# A helical minibinder against a bS18 acetyltransferase

The starting design is an 89-residue minibinder that lays its third helix across the [ribosomal protein bS18]-alanine N-acetyltransferase of Ignavigranum ruoffiae.

Target sequence: MSEIKLLHLSSQDLSRRQRRQLAKLIEEGFAWSPALIITELASEQTQFIVIEKERKMIAYLSYRQIFDQADLIQIYVRPEWRKQGYGQRLIAALQRIDSIQVIYLEVRVSNRSAINLYQQSAFELRGSRLDYYQQPREDAFIMIWERR

Starting binder sequence: MSLSNEKVSKMLRQFANGDPQELSSEEIEELLKELEEEEKSLEQAHKESMKTVSDRSNEILRFWIFMDIRDIRRVMVILKAQKLANEEQ

A model of the two together, with the target as the first chain:
């Protein structure tokens, strides 16, 4: 019996357990300071899509919706759960939000698995930003999905 | 308020390593107020753009409004995080 749940949560909907687990995933996947993590999790404008197995958060997507467009901020799947379709499930859940017509994202040019995931999800490469990322320094691709 | 998208984009680049540690809490609060005013102005511009039948020009305008608001909100989170860090000192 699978106990996998996909949940849509605002920052105000996060339980203490979910907030703690989400902060840990952000720290694992990205080099954000503790102050930045705390501030992002408290931001009223930030929305989360999470996947839980038996109350353990195994993946998340964070975004902000601005009118009919979304800024996809982060997507992360814990290493032991990768290549099982969870990244695609998170993106599909965002794409199913009827009020969102366009999704914008930035991704390291070296992150081939994420780029493949976005291309398989009908995102298109629309540009790049020079030296956008640090540690290491690296360009970003800009990718956009538009609802048909 | 006259914060341009180029100025906000420069702030994102300057703060790319995380925290704008050279700013006092008072300077951060002033910047946050200016960014909030610009955000409201852009939200109004979007509302006005919705009164016109959609075409390519209006779609481009709405995308640039989205990009400006997106950059403002990302800078505001960085500034709020730095203010929190200042208060822990």
């Amino acid at each position: 019996m699978s106990e996998i749940k996909l949940l849509h949560l605002s920052s105000q909907d996060l339980s203490r357990r979910q907030r703690r687990q989400l902060a840990k995933l952000i720290e694992e996947g990205f080099a954000w300071s503790p102050a930045l993590i705390i501030t992002e999790l408290a931001s009223e404008q930030t929305q989360f899509i999470v996947i839980e197995k038996e109350r353990k958060m195994i993946a998340y997507l964070s975004y902000r919706q601005i009118f009919d467009q979304a800024d996809l901020i982060q997507i992360y799947v814990r290493p032991e759960w990768r290549k099982q379709g969870y990244g695609q499930r998170l993106i599909a859940a965002l794409q199913r939000i009827d009020s969102i017509q366009v999704i914008y994202l930035e991704v390291r040019v070296s992150n081939r698995s994420a780029i493949n995931l976005y291309q398989q999800s009908a995102f298109e490469l629309r540009g790049s930003r020079l030296d956008y990322y640090q540690q290491p320094r690296e360009d970003a691709f800009i990718m956009i999905w538009e609802r048909r | 308020m006259s914060l341009s998208n180029e100025k906000v984009s420069k702030m994102l680049r300057q703060f790319a390593n995380g925290d704008p540690q050279e700013l006092s809490s008072e300077e951060i609060e002033e910047l946050l107020k200016e960014l909030e005013e610009e955000e409201k102005s852009l939200e109004q511009a979007h509302k006005e753009s919705m009164k016109t039948v959609s075409d390519r020009s209006n779609e481009i305008l709405r995308f640039w409004i989205f990009m400006d608001i997106r950059d403002i909100r990302r800078v505001m989170v960085i500034l709020k995080a730095q203010k929190l860090a200042n208060e822990e000192q």

At one end of this helix, binder Phe63, Phe66 and Met67 gather around target Tyr104. In the middle, binder Arg70 and Arg74 form salt bridges with target Asp71, and at the far end, binder Ala81 and Leu84 rest against a target helix at Ala35. The binder's second helix adds contacts with target Phe67 and Gln45.

All structures and binding effects here are computed estimates that only experiments could confirm. Each mutant is made from the running best, initially the starting design, and compared with it. Changes always refer to the binder.

## The third helix and the periphery

The first mutant changes glutamate 38 to glutamine, arginine 74 to lysine, glutamine 82 to methionine and alanine 85 to valine, and it scores below the starting design. Lys74 gives up the salt bridge to target Asp71 and instead reaches target Glu106 and Tyr132. The other positions make little or no contact, so this exchange is a plausible cause, though it is not tested alone.

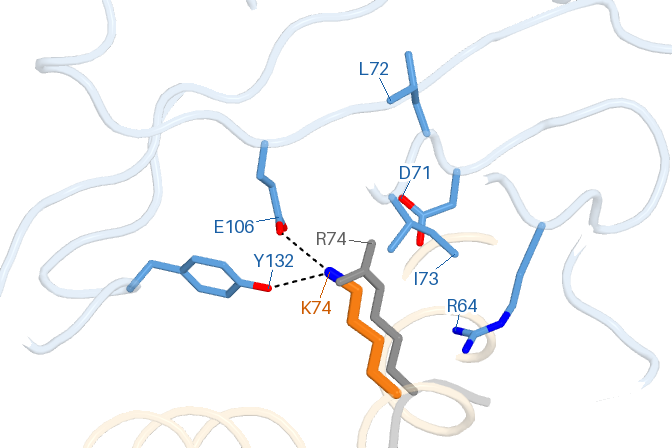
Arginine 74 to lysine near target Asp71, Glu106 and Tyr132, with the old side chain gray, the new one orange and target residues blue. In every panel, a dashed line is a polar contact in that particular model; the text goes by what most predictions agree on, which may be fewer bonds.

Changing aspartate 19 to asparagine leaves the score essentially level. Neither version of this loop residue keeps a contact with the target, so its charge appears to matter little. Aspartate stays.

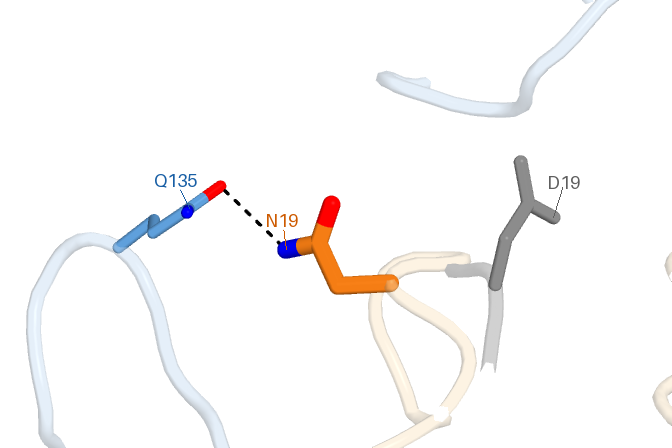
Aspartate 19 to asparagine near target Gln135, with the old binder laid onto the new pose.

Together, phenylalanine 63 to serine, methionine 67 to tyrosine, arginine 70 to asparagine and valine 77 to aspartate are predicted to destabilize the complex severely. The mutant cannot be placed reliably on the target. The original residues supplied packing on target Tyr104, Ile144 and Thr39 and salt bridges to target Asp71 and Glu106, so the design probably loses too much support at once.

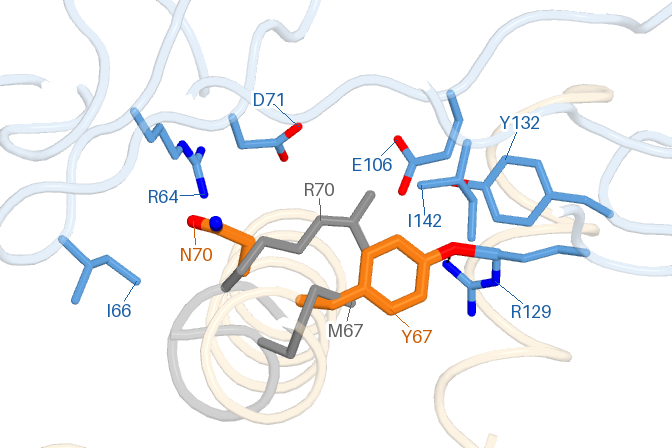
Arginine 70 to asparagine and methionine 67 to tyrosine, with target residues including Asp71, Glu106 and Ile142.

## Around target Phe67 and Asp71

A mutant combining histidine 46 to phenylalanine, phenylalanine 63 to tyrosine, isoleucine 65 to lysine and methionine 67 to phenylalanine scores far below the running best. Phe46 and the binder's new Phe67 both find extra packing, but Tyr63 loses target Ile144, Lys65 loses a slight touch on target Phe67, and binder Arg70 stops packing on target Tyr104. Larger rings may disturb the fit, although the blame cannot be assigned to one change.

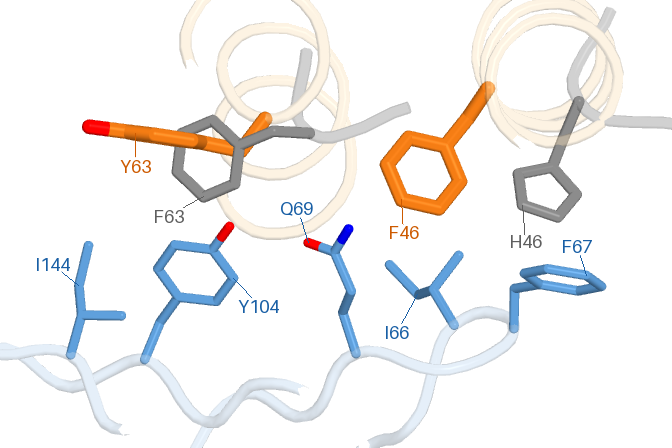
Histidine 46 to phenylalanine and phenylalanine 63 to tyrosine, with target Ile66, Phe67, Gln69, Tyr104 and Ile144.

Changing histidine 46 to tyrosine is predicted to stabilize the complex. The new ring still packs on target Phe67, and the residue now hydrogen bonds to target Asp68 and Gln69. Tyrosine probably suits this loop because it offers an aromatic face and a far-reaching hydroxyl together. This mutant becomes the running best.

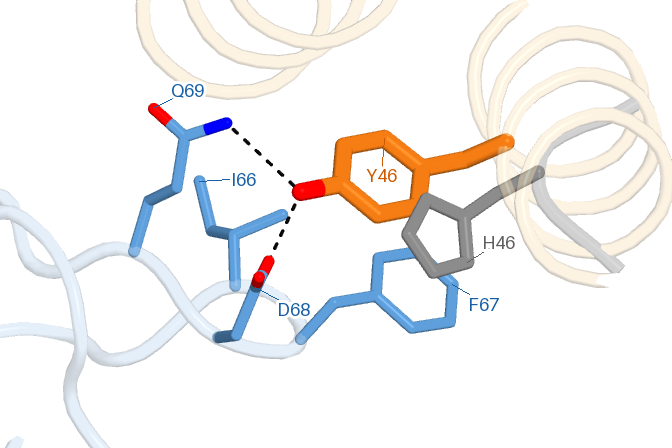
Histidine 46 to tyrosine beside target Ile66, Phe67, Asp68 and Gln69.

With glutamate 43 to arginine, tyrosine 46 to glutamine, arginine 74 to leucine and alanine 81 to glycine, the mutant falls far below the running best, and its position on the target becomes uncertain. It removes the ring that met target Phe67, the charge that paired with target Asp71 and the methyl group that met target Ala35 and Leu36. Any of these losses could contribute.

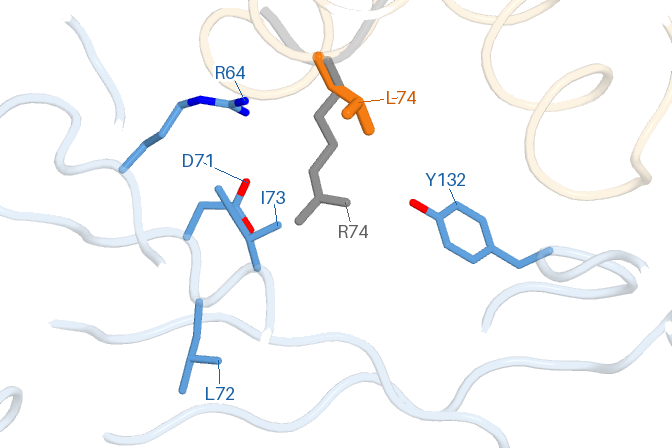
Arginine 74 to leucine near target Arg64, Asp71 and Tyr132, with the mutant laid onto the earlier design's pose.

## Target Trp32 and the neighboring helix

Phenylalanine 15 to tyrosine scores about level with the running best. The phenylalanine, in the first helix, had no lasting contact, whereas tyrosine packs on target Trp32 and Ile73 and hydrogen bonds to target Glu40 and Arg64. Why these contacts bring no clear gain is unexplained, and the mutant is set aside.

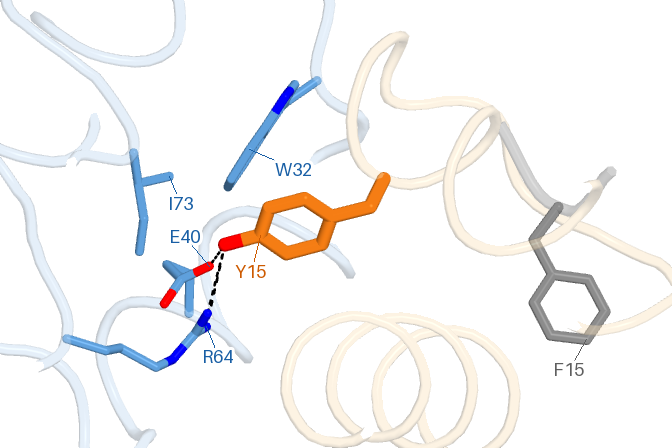
Phenylalanine 15 to tyrosine among target Trp32, Glu40, Arg64 and Ile73, with the old binder laid onto the new pose.

Changing leucine 84 to arginine also makes little difference to the score. Arginine preserves the packing on target Ala35 and Ile38, presumably through its hydrocarbon stem, and adds a hydrogen bond to target Thr39. The position seems tolerant, and leucine is retained.

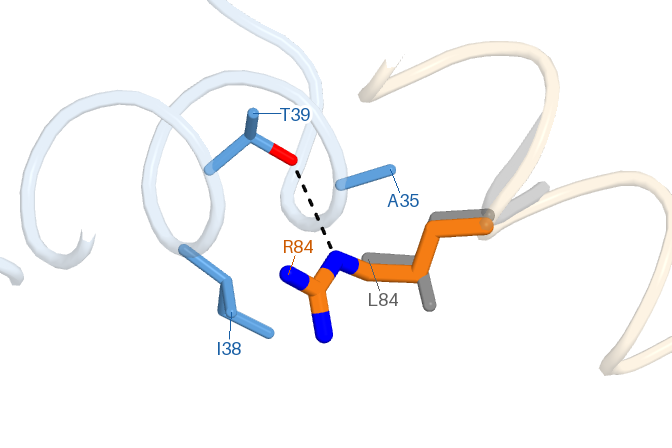
Leucine 84 to arginine beside target Ala35, Ile38 and Thr39.

The combination of phenylalanine 15 to tyrosine, arginine 70 to lysine, valine 77 to threonine and lysine 80 to leucine is predicted to stabilize the complex. Tyr15 lies against target Trp32, Leu36 and Ile73 and hydrogen bonds to target Glu40, while binder Arg13 and Ala16 engage the target loop at Leu130 and Tyr132. Thr77, similar in shape to valine, adds a hydrogen bond to target Arg64. Lys70 keeps the arginine's packing but loses its salt bridges, and Leu80 only grazes target Thr39.

Since Tyr15 alone was neutral, the gain seems to need at least one of its companions. All four changes pass into the running best.

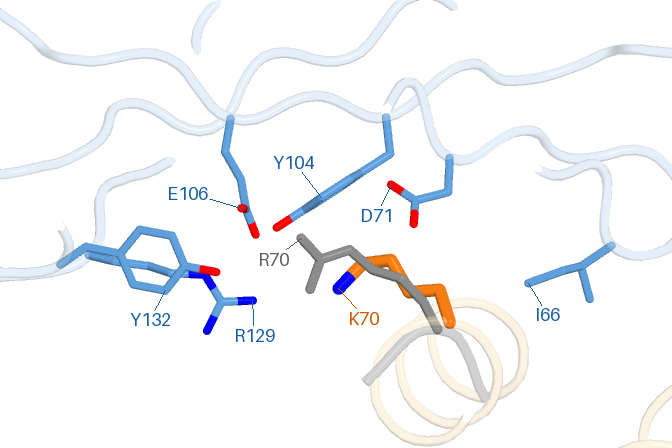
Arginine 70 to lysine, with target residues including Asp71, Tyr104, Glu106 and Arg129.

## Along the third helix

Changing glutamate 39 to glutamine, glutamate 43 to leucine, phenylalanine 66 to serine and arginine 74 to aspartate is predicted to destabilize the complex greatly. Positions 39 and 43 keep their contacts. Ser66 makes hydrogen bonds but cannot replace a ring that spanned target Ile66, Gln69, Ala70, Asp71 and Tyr104. Asp74 pairs with target Arg64, yet puts a negative charge beside target Asp71, where arginine had bridged to both Asp71 and Glu106. The changes at 66 and 74 are therefore the likeliest causes.

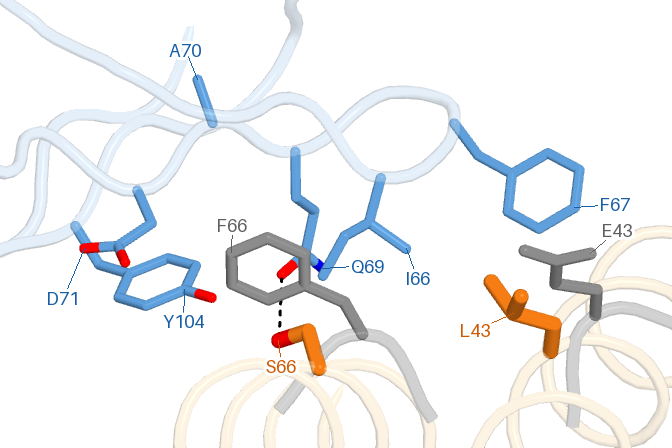
Phenylalanine 66 to serine and glutamate 43 to leucine, with target residues including Phe67, Gln69, Asp71 and Tyr104.

The single change of alanine 81 to glutamate scores far below the running best and leaves no dependable binding arrangement. Alanine sits against the nonpolar target residues Ala35 and Leu36. A longer, charged side chain probably finds neither room nor a suitable partner there.

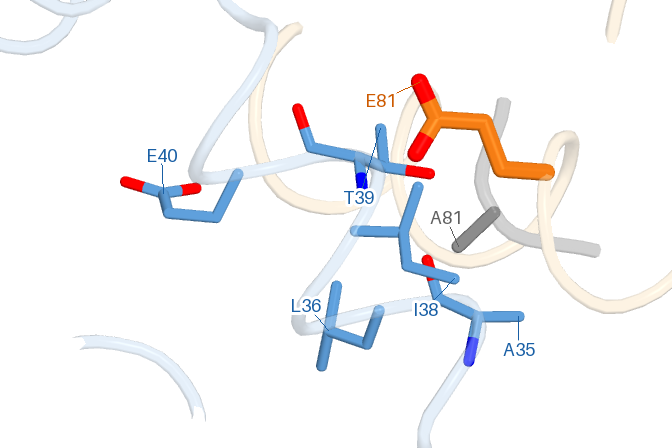
Alanine 81 to glutamate by the target helix from Ala35 to Glu40, with the mutant laid onto the earlier design's pose.

Phenylalanine 63 to histidine, isoleucine 78 to phenylalanine, alanine 81 to serine and alanine 85 to isoleucine together leave the score about unchanged. His63 keeps target Ile144 and hydrogen bonds to target Gln69. Phe78 largely loses target Leu36, while Ile85 gains packing on target Ala35, so effects may cancel. Ser81 maintains alanine's contacts and adds target Thr39, suggesting that a small, uncharged residue fits here. None of these changes is kept.

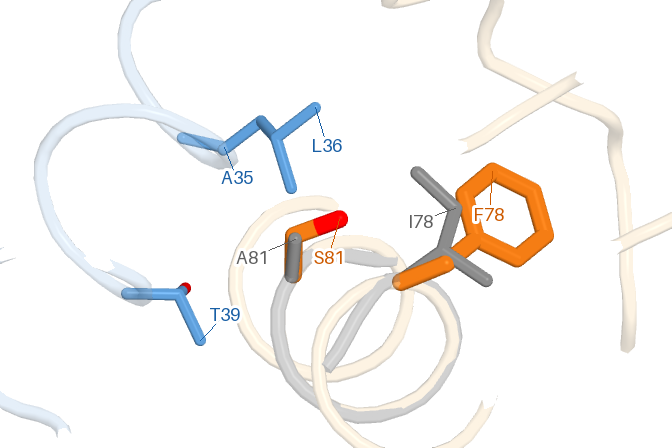
Alanine 81 to serine and isoleucine 78 to phenylalanine against target Ala35, Leu36 and Thr39.

## Long polar side chains across the interface

For lysine 47 to arginine, the predicted stability hardly moves. Both residues lean on target Phe67 and offer the same charge, so lysine remains.

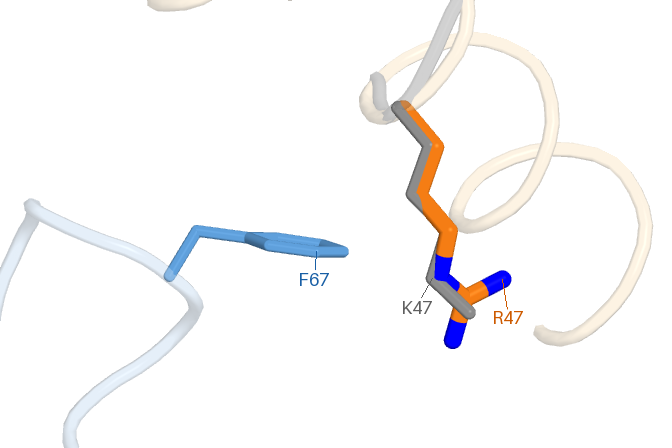
Lysine 47 to arginine next to target Phe67.

A mutant with methionine 67 to lysine, isoleucine 69 to valine, arginine 73 to asparagine and threonine 77 to histidine scores below the running best. Val69 still meets target Ile66, but Lys67 only brushes target Tyr104, and Asn73 no longer packs on target Gln45 or Ile66. His77 gives up the hydrogen bond to target Arg64 and settles against target Trp32, Leu36, Thr39 and Glu40. Meanwhile, binder Tyr15 loses target Leu36, Glu40 and Ile73, suggesting that the histidine competes for its space.

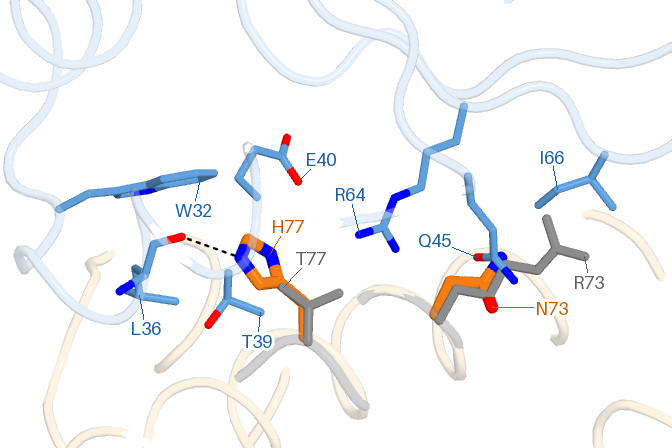
Threonine 77 to histidine and arginine 73 to asparagine, with target residues including Trp32, Leu36, Glu40, Gln45 and Arg64.

Changing lysine 70 to glutamine is predicted to destabilize the complex. Glutamine retains the packing on target Asp71 and Tyr104 and removes a positive charge near target Arg129, which might have seemed helpful. However, target Asp71 and Glu106 are also nearby, and their attraction may outweigh that repulsion even without a steady salt bridge. Lysine stays.

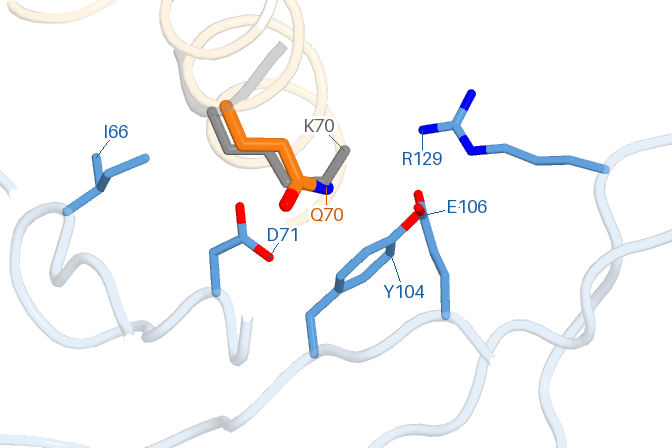
Lysine 70 to glutamine among target Ile66, Asp71, Tyr104, Glu106 and Arg129.

Arginine 62 to lysine scores on a par with the running best and is not adopted. The hydrogen bond to target Gln69 comes from the binder's backbone, so it survives the exchange of side chains.

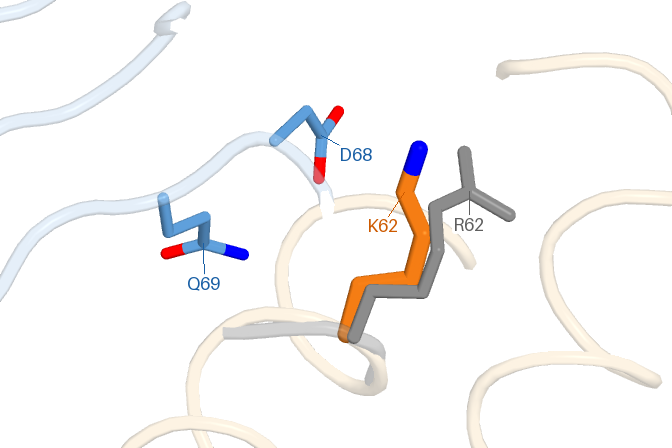
Arginine 62 to lysine near target Asp68 and Gln69.

## The loop after the first helix

Serine 24 to proline is predicted to stabilize the complex, and the change is kept. Neither residue has a steady target contact, but nearby binder Gly18 now forms a backbone-to-backbone hydrogen bond with target Ser33, and binder Pro20 packs on that same serine. Proline restricts backbone motion and may hold the loop in a shape that fits the target.

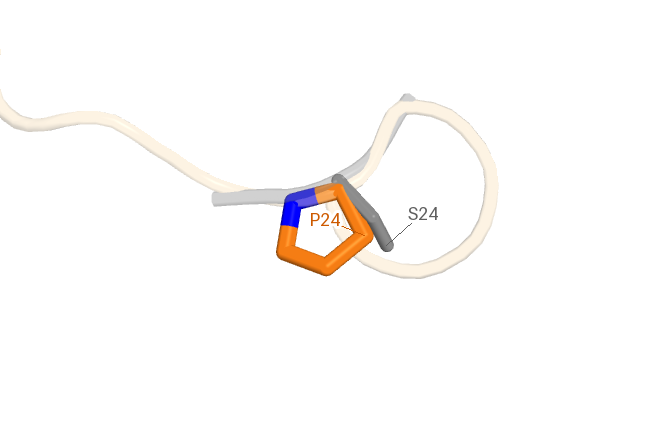
Serine 24 to proline, with no target residue close enough to be drawn.

## What this target wants from a binder

The Pro24 mutant is the best design overall. It scores far above the start, has a confidently modelled interface, and carries the changes to Tyr15, Pro24, Tyr46, Lys70, Thr77 and Leu80.

Final binder sequence: MSLSNEKVSKMLRQYANGDPQELPSEEIEELLKELEEEEKSLEQAYKESMKTVSDRSNEILRFWIFMDIKDIRRVMTILLAQKLANEEQ

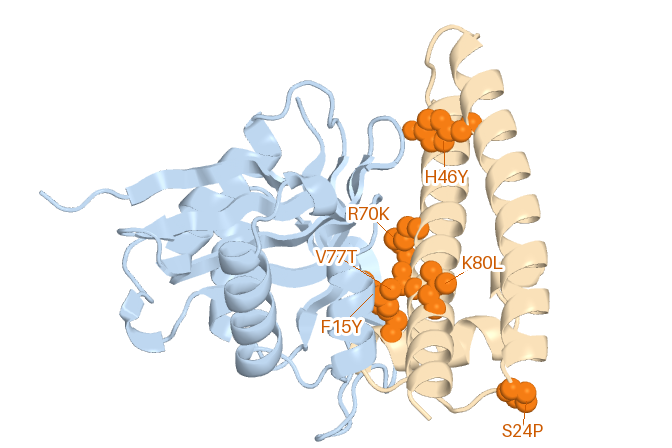
The final complex, with the target pale blue, the binder pale orange and side chains that differ from the start shown as orange spheres.

The predictions favor a third helix with nonpolar packing around target Tyr104 and Ile144, led by binder Phe66 and supported by Phe63 and Met67. They favor positive side chains at binder positions 70 and 74, facing target Asp71 and Glu106, and a small, uncharged residue at 81 against target Ala35 and Leu36. The evidence for 63, 66, 67 and 74 comes only from combined changes.

Around this core, the predictions favor tyrosine at binder position 46 for the target's Phe67 loop, and proline at 24, probably to shape the binder's own loop. Binder Tyr15 near target Trp32 and Thr77 near target Arg64 are supported as part of a group, while binder residues 13, 16 and 17 extend the interface to the target's Tyr132 loop. Binder positions 19, 47, 62 and 84 tolerate the replacements tried.

The clearest things to avoid are glutamate at binder position 81 and glutamine in place of the positive charge at 70. Shrinking 66 or 73, making 74 acidic and crowding Tyr15 with a ring at 77 also look unfavorable. Added contacts alone do not ensure better predicted binding.